Fitting an antibody to a putative pterin-4-alpha-carbinolamine dehydratase

This site on a putative pterin-4-alpha-carbinolamine dehydratase poses a mixed chemical problem. Lysines and arginines lie beside aromatic and aliphatic side chains, on a surface assembled from strands, loops and helices. An antibody Fv that covers it displaces water from both kinds of group, which is generally welcome for the nonpolar ones and costly for the charged ones.

Target sequence: MNDKLSGAARTEALDKLQAAGWSMVEGRDAISKLFKFKDFTRAFGWMTQAAIAAEKMNHHPEWSNTYNRVEVTLTSHDAEGLTDRDVKLAGIMDGLA

Starting antibody: VH: EVQLVESGGGLVQPGGSLRLSCAASGFTFSSYDMNWVRQAPGKGLEWVGEILTKSLRGTTHYAESVKGRFTISRDDSKNSLYLQMNSLKTEDTAVYYCARGDDGEGPGTEEELSYQPWGQGTTVTVSS VL: DIVMTQTPLSLSVTPGQPASISCKSSQSLEVGGDDPFLNWVLQKPGQSPQRLIYEGSNRASGVPDRFSGSGSGTDFTLKISRVEAEDVGVYYCMQNGQGWTFGQGTKLEIK

Predicted starting complex, target first:
């Protein structure tokens, strides 16, 4: 399903995402956020919960973890840009943090 | 002894450029995120930006007020942090501090976790 | 964009009396637990800033126990149980969970 965000819906979604600490990736229609936790155990526990949600959605992040930090990038490759799936997963990730 | 020493400040005209340096010693520079913070005359502290460790690919983040004009870089082989300032404005006039951020691989002790060293600052004046 | 708001912006305190500074953030500074990304920083006259409190309530090494931090979520407080002459300066709350953001500062003076 190719539901690339556009128009007023896109503006509204990006405003909310920016308020939550997400930003546009330079040169890509993608969003990124650095999640910072107290330590590795909390970061990895959060990643485990986020991964379960991602699998249920069949929508997966580009991400990496170093100690207490998790760098996340979300985009929909099939749409070559942001879709509602990216917005939903971003919201779940924020809620789990 | 941990030390951070800023340099490169001076007088510059609006629209000009200036490059600040921060020399680090007494700790494993490459293991820490680094920050720039500024303080305009008579004003409070304002974060300028950060640069993360190489394991986080040296990712940088900037305050909105400087985004697109300022660039932070680091050279771990020289234990040095840099701030390239372009398109300077009079409101960029400030004392610029470098400050050590978090250990990117995790602190070894509670004392290490608690300590946040700052430099002495270098003064940038942007005026005609 | 986390906004940090301090009150009061200045305090004038008789030596030996307590002082209290409030800091409110525009969003929660807690991530996954009880350890908020909240710091208190002091800048004494003519000096560089120094961290007093990290993770909301932990005193940095060498900081006297008359300084205490408390609070959770979006509301935080720094207390000085008995102000001394050496405590003069500007106190900032600072979040370090998403970049850094400082409050406006609270100037503490001895009366």
């Amino acid at each position: 399903m190719n539901d690339k965000l556009s128009g007023a819906a896109r503006t509204e979604a990006l405003d909310k995402l920016q308020a939550a600490g997400w930003s546009m990736v330079e040169g890509r229609d993608a969003i990124s956020k650095l999640f910072k936790f107290k330590d590795f155990t909390r970061a990895f526990g959060w990643m485990t919960q986020a991964a379960i949600a991602a699998e249920k959605m069949n929508h997966h992040p580009e991400w990496s973890n170093t100690y207490n930090r998790v760098e996340v990038t979300l985009t929909s490759h099939d749409a070559e840009g942001l879709t509602d799936r990216d917005v939903k997963l971003a919201g779940i990730m924020d809620g789990l943090a | 002894e941990v030390q951070l020493v800023e340099s490169g400040g001076g007088l510059v005209q609006p629209g000009g450029s200036l490059r600040l340096s921060c020399a680090a010693s007494g700790f494993t520079f490459s293991s820490y995120d680094m920050n720039w913070v500024r303080q305009a005359p008579g004003k409070g502290l304002e974060w300028v930006g950060e640069i993360l460790t190489k394991s986080l690919r040296g990712t940088t983040h900037y305050a909105e007020s400087v985004k697109g004009r300022f660039t932070i870089s680091r050279d771990d082989s020289k234990n040095s942090l840099y701030l390239q300032m372009n398109s300077l404005k009079t409101e960029d006039t400030a004392v610029y501090y470098c400050a050590r951020g978090d250990d990117g691989e995790g602190p070894g002790t509670e004392e290490e976790l608690s300590y946040q060293p700052w430099g002495q600052g270098t003064t940038v004046t942007v005026s005609s | 964009d986390i906004v940090m708001t301090q009150t009061p912006l200045s305090l004038s305190v008789t030596p030996g009396q307590p002082a209290s500074i409030s800091c409110k953030s525009s969003q929660s500074l807690e991530v996954g637990g009880d350890d908020p990304f909240l710091n208190w920083v002091l800048q004494k006259p003519g000096q560089s800033p120094q961290r007093l409190i990290y993770e909301g309530s932990n005193r940095a090494s060498g900081v006297p126990d008359r300084f205490s931090g408390s609070g959770s979520g979006t509301d935080f407080t720094l207390k000085i149980s008995r102000v001394e002459a050496e405590d003069v300066g500007v106190y900032y709350c600072m979040q370090n969970g998403q970049g850094w953001t400082f409050g406006q500062g609270t100037k503490l003076e001895i009366k």

Every structure and binding outcome here is a computed prediction, and none comes from an experiment. Residues are numbered sequentially along each chain, without an antibody numbering scheme.

In the starting model, heavy-chain D33 and D102 form salt bridges with target R69 and K36, respectively, and light-chain D35 pairs with target K38. Light-chain V31 and F37 rest against the target's own F37. Each variant is compared with the parent, meaning the best design so far.

The first variant is light-chain G32M + F37Y, both in CDR-L1. The glycine grazes target A97, while the phenylalanine packs against target K36 and F37. The pair is predicted to be harmful, and the parent stays. No reliable bound structure emerges, so contacts cannot show whether the longer side chain, the added hydroxyl or both are responsible.

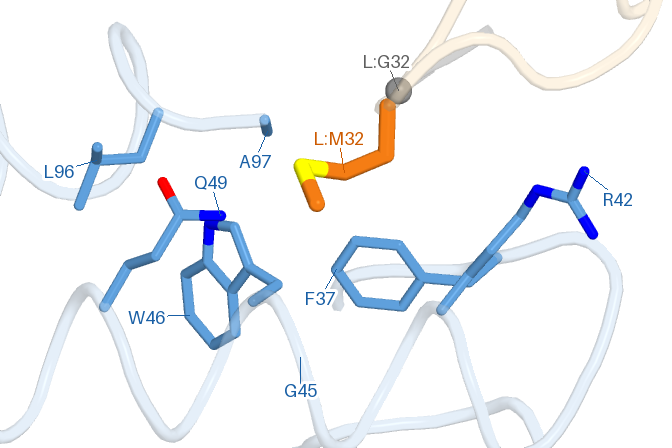
Light-chain G32M, with the old side chain in gray, the new one in orange and target residues including F37, R42, W46 and A97 in blue. Only one of the repeated predictions is pictured each time, with dashes for its possible hydrogen bonds; the discussion ignores those that don't recur across predictions.

Heavy-chain E105Y + light-chain Q98Y puts tyrosines in CDR-H3 and CDR-L3. The glutamate lightly contacts target Y67, and the glutamine skims target A20 and G21. This combination is computed to be unfavorable. Its placement on the target is uncertain, leaving poor accommodation of the large rings as only a possibility.

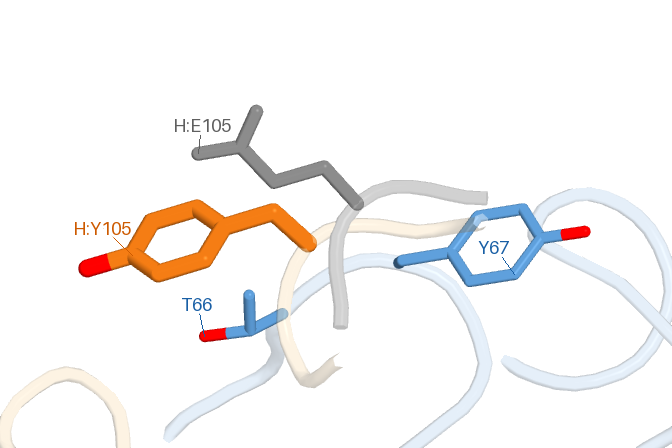
Heavy-chain E105Y with target T66 and Y67.

Heavy-chain G106E + Y115K alters two CDR-H3 residues, a glycine that brushes target Y67 and a tyrosine with no lasting target contact. Predicted binding is about unchanged, and the parent is kept. The glutamate still only brushes Y67 and the lysine finds no partner, suggesting that these positions are peripheral enough to accept charges.

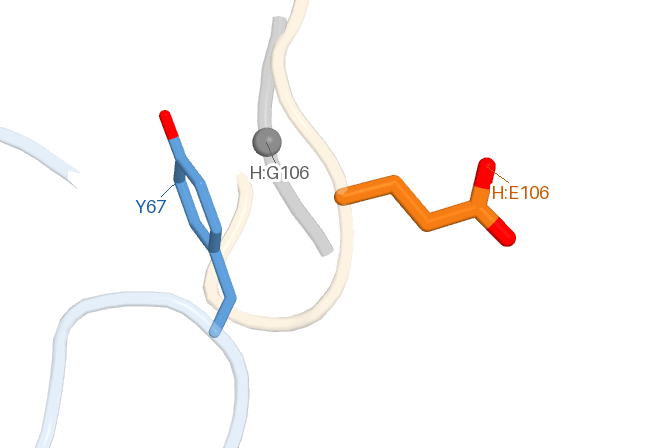
Heavy-chain G106E with target Y67.

In light-chain Q27Y + Q98N, the CDR-L1 glutamine being replaced hydrogen-bonds to the backbone of target A19, while Q98 skims target A20 and G21. The pair is predicted to be harmless but no better. The tyrosine makes only glancing contact with target A19, A20 and D94, and the asparagine with target G21. The lost hydrogen bond therefore seems dispensable here.

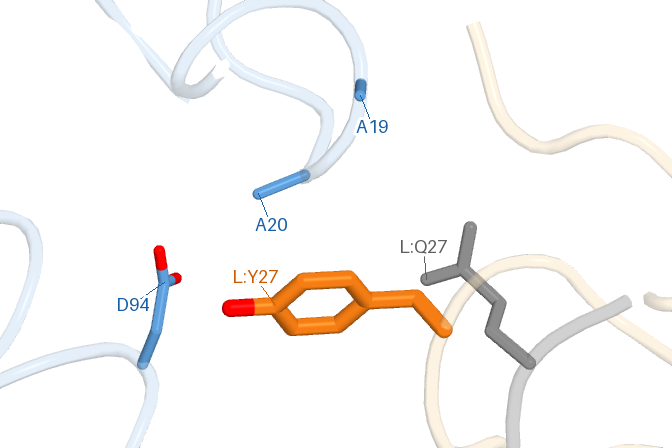
Light-chain Q27Y with target A19, A20 and D94.

Next comes heavy-chain G104Y + light-chain F37Y. The CDR-H3 glycine lies just within reach of target T66, Y67 and R69, and the phenylalanine rests on target K36 and F37. The result is computed to be unfavorable, with no dependable pose. Both variants containing light-chain F37Y fare poorly, which casts suspicion on the hydroxyl, although neither tests it alone.

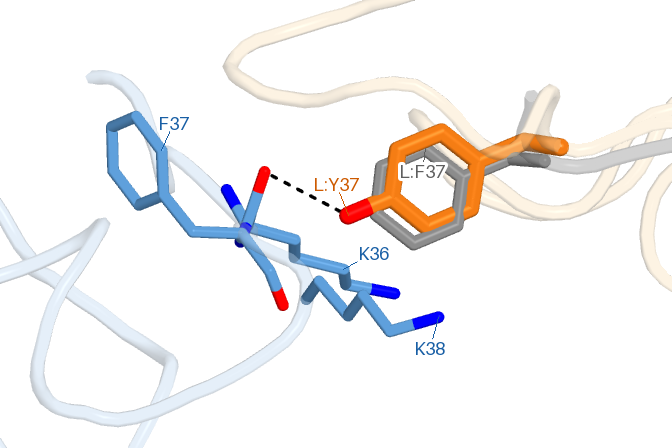
Light-chain F37Y with target K36, F37 and K38.

Heavy-chain D103F + light-chain G97L makes CDR-H3 and CDR-L3 more hydrophobic. The aspartate grazes target Y67 and R69, and the glycine grazes target K36. This variant is computed to be strongly favorable and becomes the parent. The new side chains explain little directly, since the phenylalanine holds no stable contact and the leucine only grazes K36. In heavy-chain CDR-H2, however, T53 gains a hydrogen bond to target R69, S55 gains one to target T66, and T59 packs against target E71. One or both replacements may help the antibody settle differently on the site.

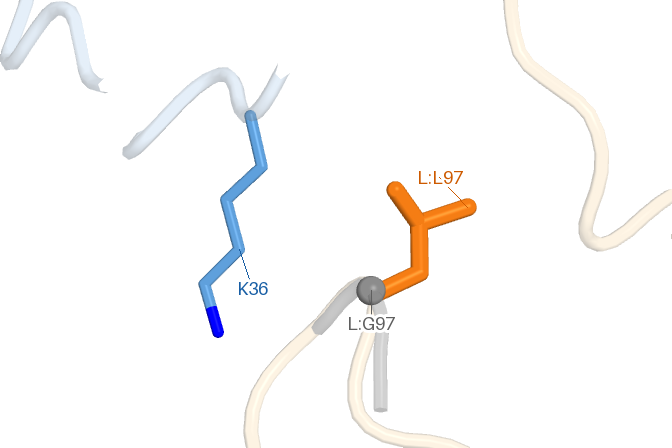
Light-chain G97L with target K36.

On this parent, heavy-chain E105D + light-chain G32L shortens a glutamate that brushes target T66 and Y67 and enlarges a glycine that now lacks a consistent contact. The pair is predicted to be helpful and is carried forward. The aspartate keeps the same light contacts, whereas the leucine packs against target F37, R42 and A97. Heavy-chain S55 adds a backbone hydrogen bond to target T66, heavy-chain L56 packs against that threonine, and light-chain V31 meets target A97. Covering nonpolar surface with leucine is a plausible cause, but the aspartate may contribute.

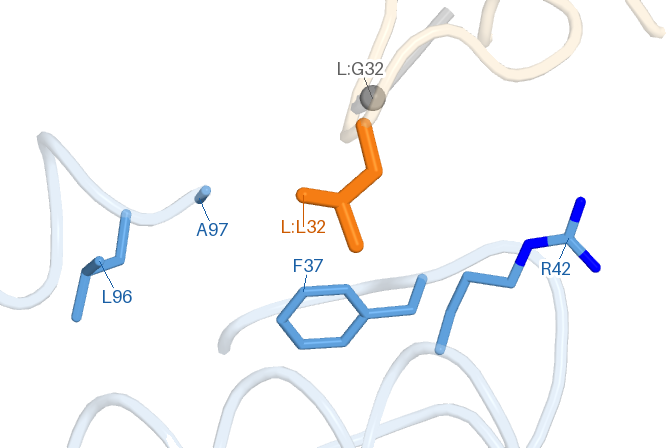
Light-chain G32L with target F37, R42, L96 and A97.

Heavy-chain G104D + light-chain F37D introduces two carboxylates. In the parent, the glycine backbone hydrogen-bonds to target R69, and the phenylalanine covers target K36 and F37. The change is predicted to be very harmful, and no trustworthy complex is obtained. Nearby positive charges apparently do not make up for removing a ring, constraining a glycine position, or both.

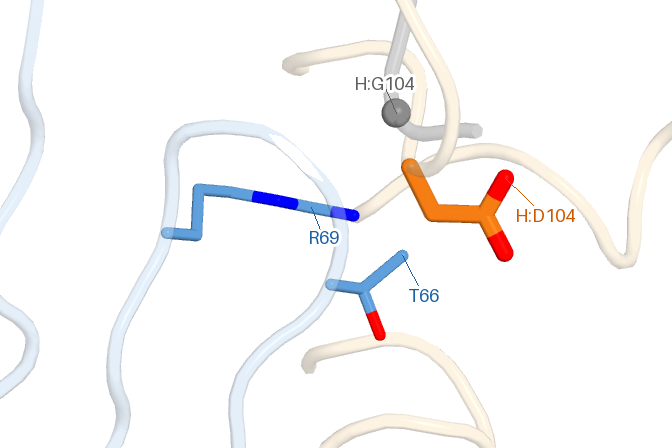
Heavy-chain G104D with target T66 and R69.

Heavy-chain G104Q + light-chain F37R replaces the same glycine at target R69 and the same ring on target K36 and F37, now with an amide and a cation. This too is computed to be strongly unfavorable, and its binding geometry is unresolved. Similar losses with opposite charges suggest a need for the glycine's small size and flexibility, the ring's nonpolar face, or both.

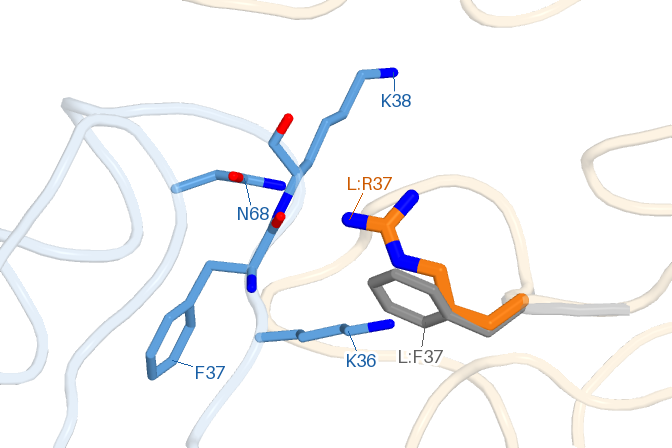
Light-chain F37R, laid onto the earlier design's pose, with target K36, F37, K38 and N68.

Heavy-chain D102Y + light-chain V31D changes the CDR-H3 aspartate paired with target K36 and the CDR-L1 valine lying on target F37 and A97. Together they are predicted to be very harmful. The tyrosine has no steady partner, and the new aspartate only skims target F37 and R42. Light-chain L32 loses its packing on target F37 and A97, and heavy-chain S55 loses its backbone bond to target T66. A new salt bridge from heavy-chain D105 to target R69 appears insufficient to offset a broken ion pair and a disturbed nonpolar patch.

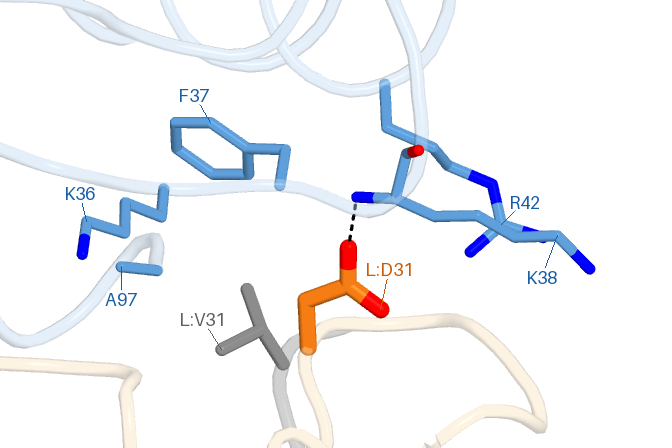
Light-chain V31D with target F37, R42, A97 and their neighbors.

In heavy-chain D105S + light-chain Q98F, both original residues make faint contacts, the aspartate with target T66 and Y67 and the glutamine with target A20, G21 and K33. The variant is computed to be unfavorable. Serine retains the faint contacts, while phenylalanine makes none consistently. These small differences do not clearly explain the loss.

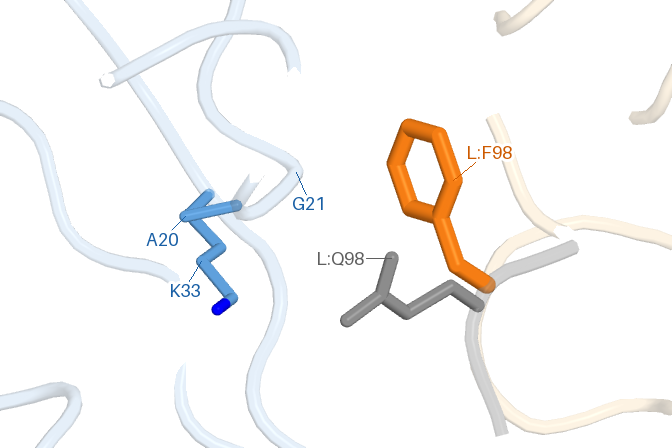
Light-chain Q98F with target A20, G21 and K33.

Heavy-chain D102R + D105N replaces two CDR-H3 acids, one bridging to target K36 and the other brushing target T66 and Y67. The effect is predicted to be harmful. Arginine lies against target Y67 and R69 with no salt bridge, asparagine keeps the slight contacts, and heavy-chain S55 stops packing against target T66. A more positive loop probably suits this basic surface less well.

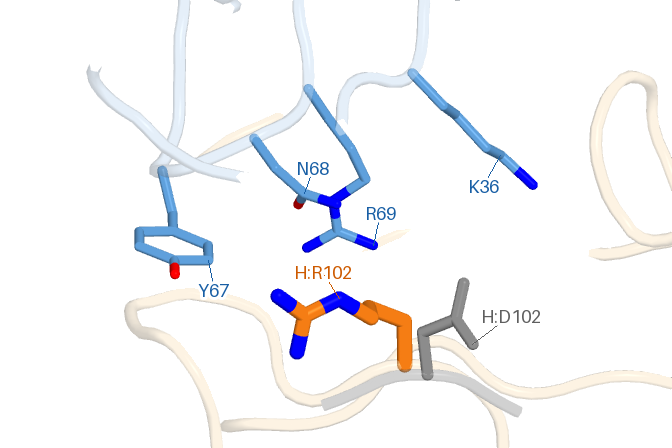
Heavy-chain D102R with target K36, Y67, N68 and R69.

Heavy-chain L56F + light-chain L97G enlarges a CDR-H2 leucine resting on target T66 and R69 and restores glycine where the other leucine grazes target K36. This is computed to be unfavorable. The phenylalanine keeps both contacts and reaches target L34, the glycine still grazes K36, and light-chain D34 gains packing on target R42. However, heavy-chain L52 and S55 lose their packing on target L34 and T66, respectively. The ring may displace its neighbors, or light-chain L97 may have supported the fit indirectly.

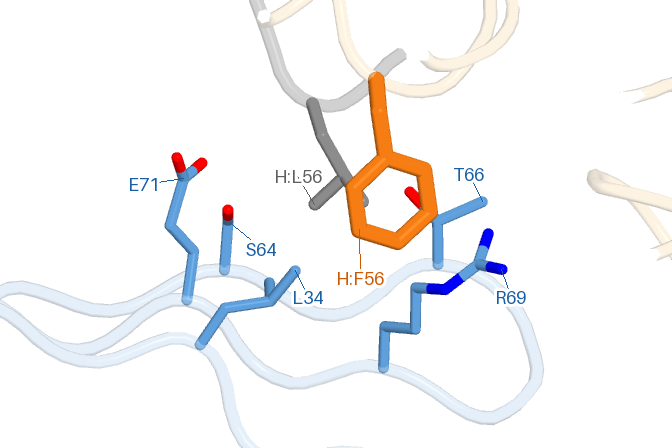
Heavy-chain L56F with target L34, S64, T66, R69 and E71.

Heavy-chain F103P + light-chain G99R changes CDR-H3 and CDR-L3 residues that have no persistent target contact. The pair is predicted to be neutral and is not adopted. Proline just reaches target R69 and arginine target S23, while heavy-chain L52 and H61 lose packing on target L34 and heavy-chain S55 on target T66. The contacts do not explain this tolerance, but a ring at heavy-chain 103 seems unnecessary in this setting.

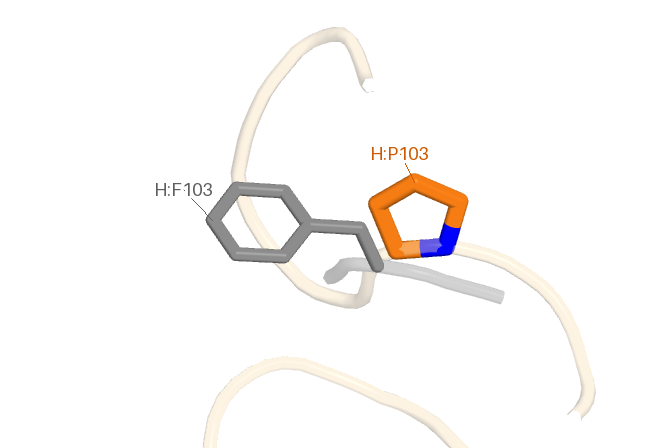
Heavy-chain F103P, with no target residue close enough to be drawn.

Heavy-chain L52Q + light-chain L32V replaces the CDR-H2 leucine on target L34 and the CDR-L1 leucine on target F37, R42 and A97. The combination is computed to be strongly unfavorable and yields no credible pose. Glutamine is more polar than leucine and valine is shorter, so either could weaken a hydrophobic contact.

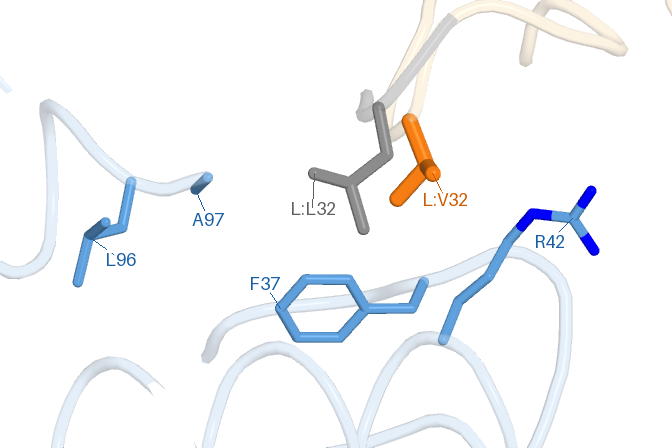
Light-chain L32V with target F37, R42, L96 and A97.

Heavy-chain S55G + light-chain N96D involves CDR-H2 and CDR-L3 residues that hydrogen-bond through their backbones, to target T66 and K36 respectively. The serine also packs against T66. These replacements are predicted to be harmless, without improving on the parent. Both backbone bonds survive, which probably explains why the side chains can change.

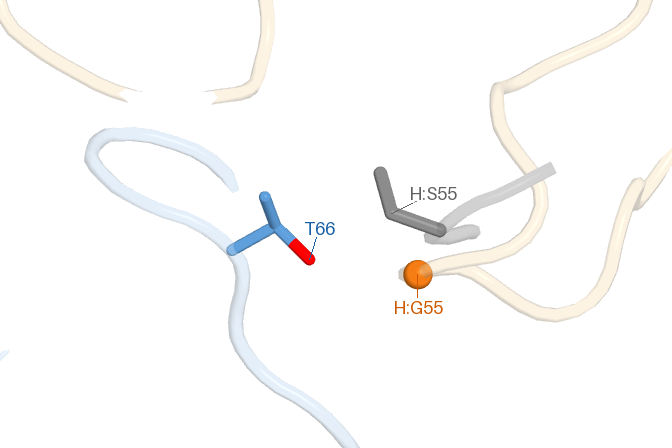
Heavy-chain S55G with target T66.

Heavy-chain G101D + light-chain A60D adds acids in CDR-H3 and CDR-L2, where neither original residue holds a target contact. The variant is computed to be favorable, and both replacements are kept. Heavy-chain D101 only grazes target K36, and light-chain D60 has no steady partner. Around them, heavy-chain E50 takes over the salt bridge to target K36 from heavy-chain D102, and light-chain F37 stops packing against that lysine. Heavy-chain D33 gains packing on target R69 and heavy-chain T59 a hydrogen bond to target E71, while heavy-chain S55 loses its backbone bond to target T66. Better overall charge complementarity or this rearrangement may account for the gain.

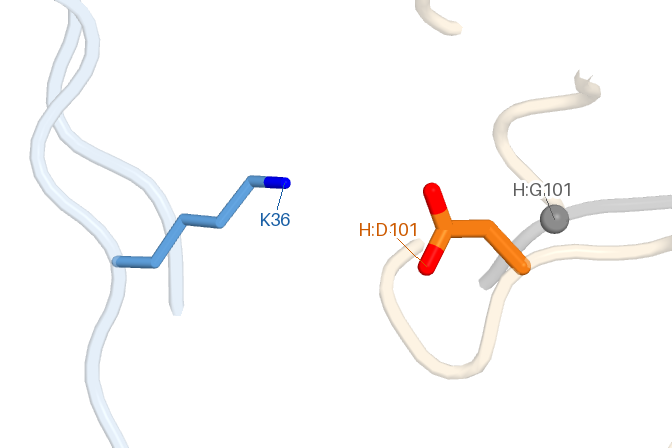
Heavy-chain G101D with target K36.

That variant is the best overall, with predicted binding far better than the start. It carries heavy-chain G101D + D103F + E105D and light-chain G32L + A60D + G97L.

Final antibody: VH: EVQLVESGGGLVQPGGSLRLSCAASGFTFSSYDMNWVRQAPGKGLEWVGEILTKSLRGTTHYAESVKGRFTISRDDSKNSLYLQMNSLKTEDTAVYYCARDDFGDGPGTEEELSYQPWGQGTTVTVSS VL: DIVMTQTPLSLSVTPGQPASISCKSSQSLEVLGDDPFLNWVLQKPGQSPQRLIYEGSNRDSGVPDRFSGSGSGTDFTLKISRVEAEDVGVYYCMQNLQGWTFGQGTKLEIK

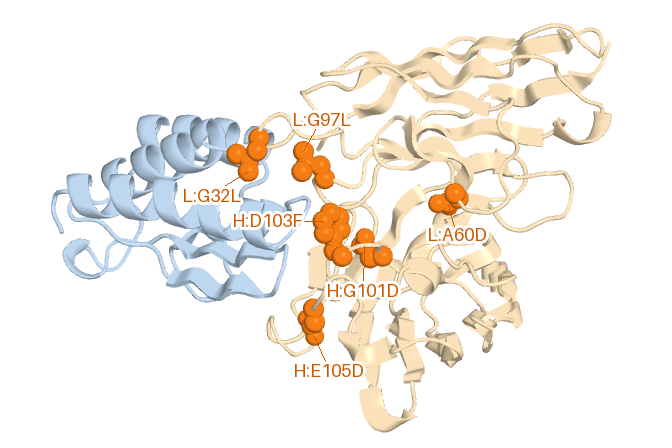
The whole final complex, with the target in pale blue, the antibody in pale orange and side chains that differ from the start as orange spheres.

Against this target, the predictions favor acids facing the basic residues. In the confidently modelled final interface, heavy-chain D33 and D105 pair with target R69, heavy-chain E50 with target K36, and light-chain D34 with target R42. Small hydroxyl side chains at heavy-chain T53, S55 and T59 hydrogen-bond to target R69, T66 and E71, although the serine appears replaceable in an earlier parent.

The predictions also favor closely fitted nonpolar groups. Light-chain V31, L32 and F37 gather around target F37, with the two aliphatic residues also covering target A97. Heavy-chain L52 lies on target L34, L56 on target T66 and R69, and P107 on target Y67. Heavy-chain F103 ends up against target K36, N68 and R69, and light-chain L97 is worth retaining despite little direct contact.

The changes to avoid, all inferred from paired replacements, are adding polarity at light-chain 31 or 37 or heavy-chain 52, shortening light-chain L32, and placing aromatic rings at light-chain 98 or heavy-chain 56. Within heavy-chain CDR-H3, the predictions favor keeping glycine at 104 and aspartates at 102 and 105.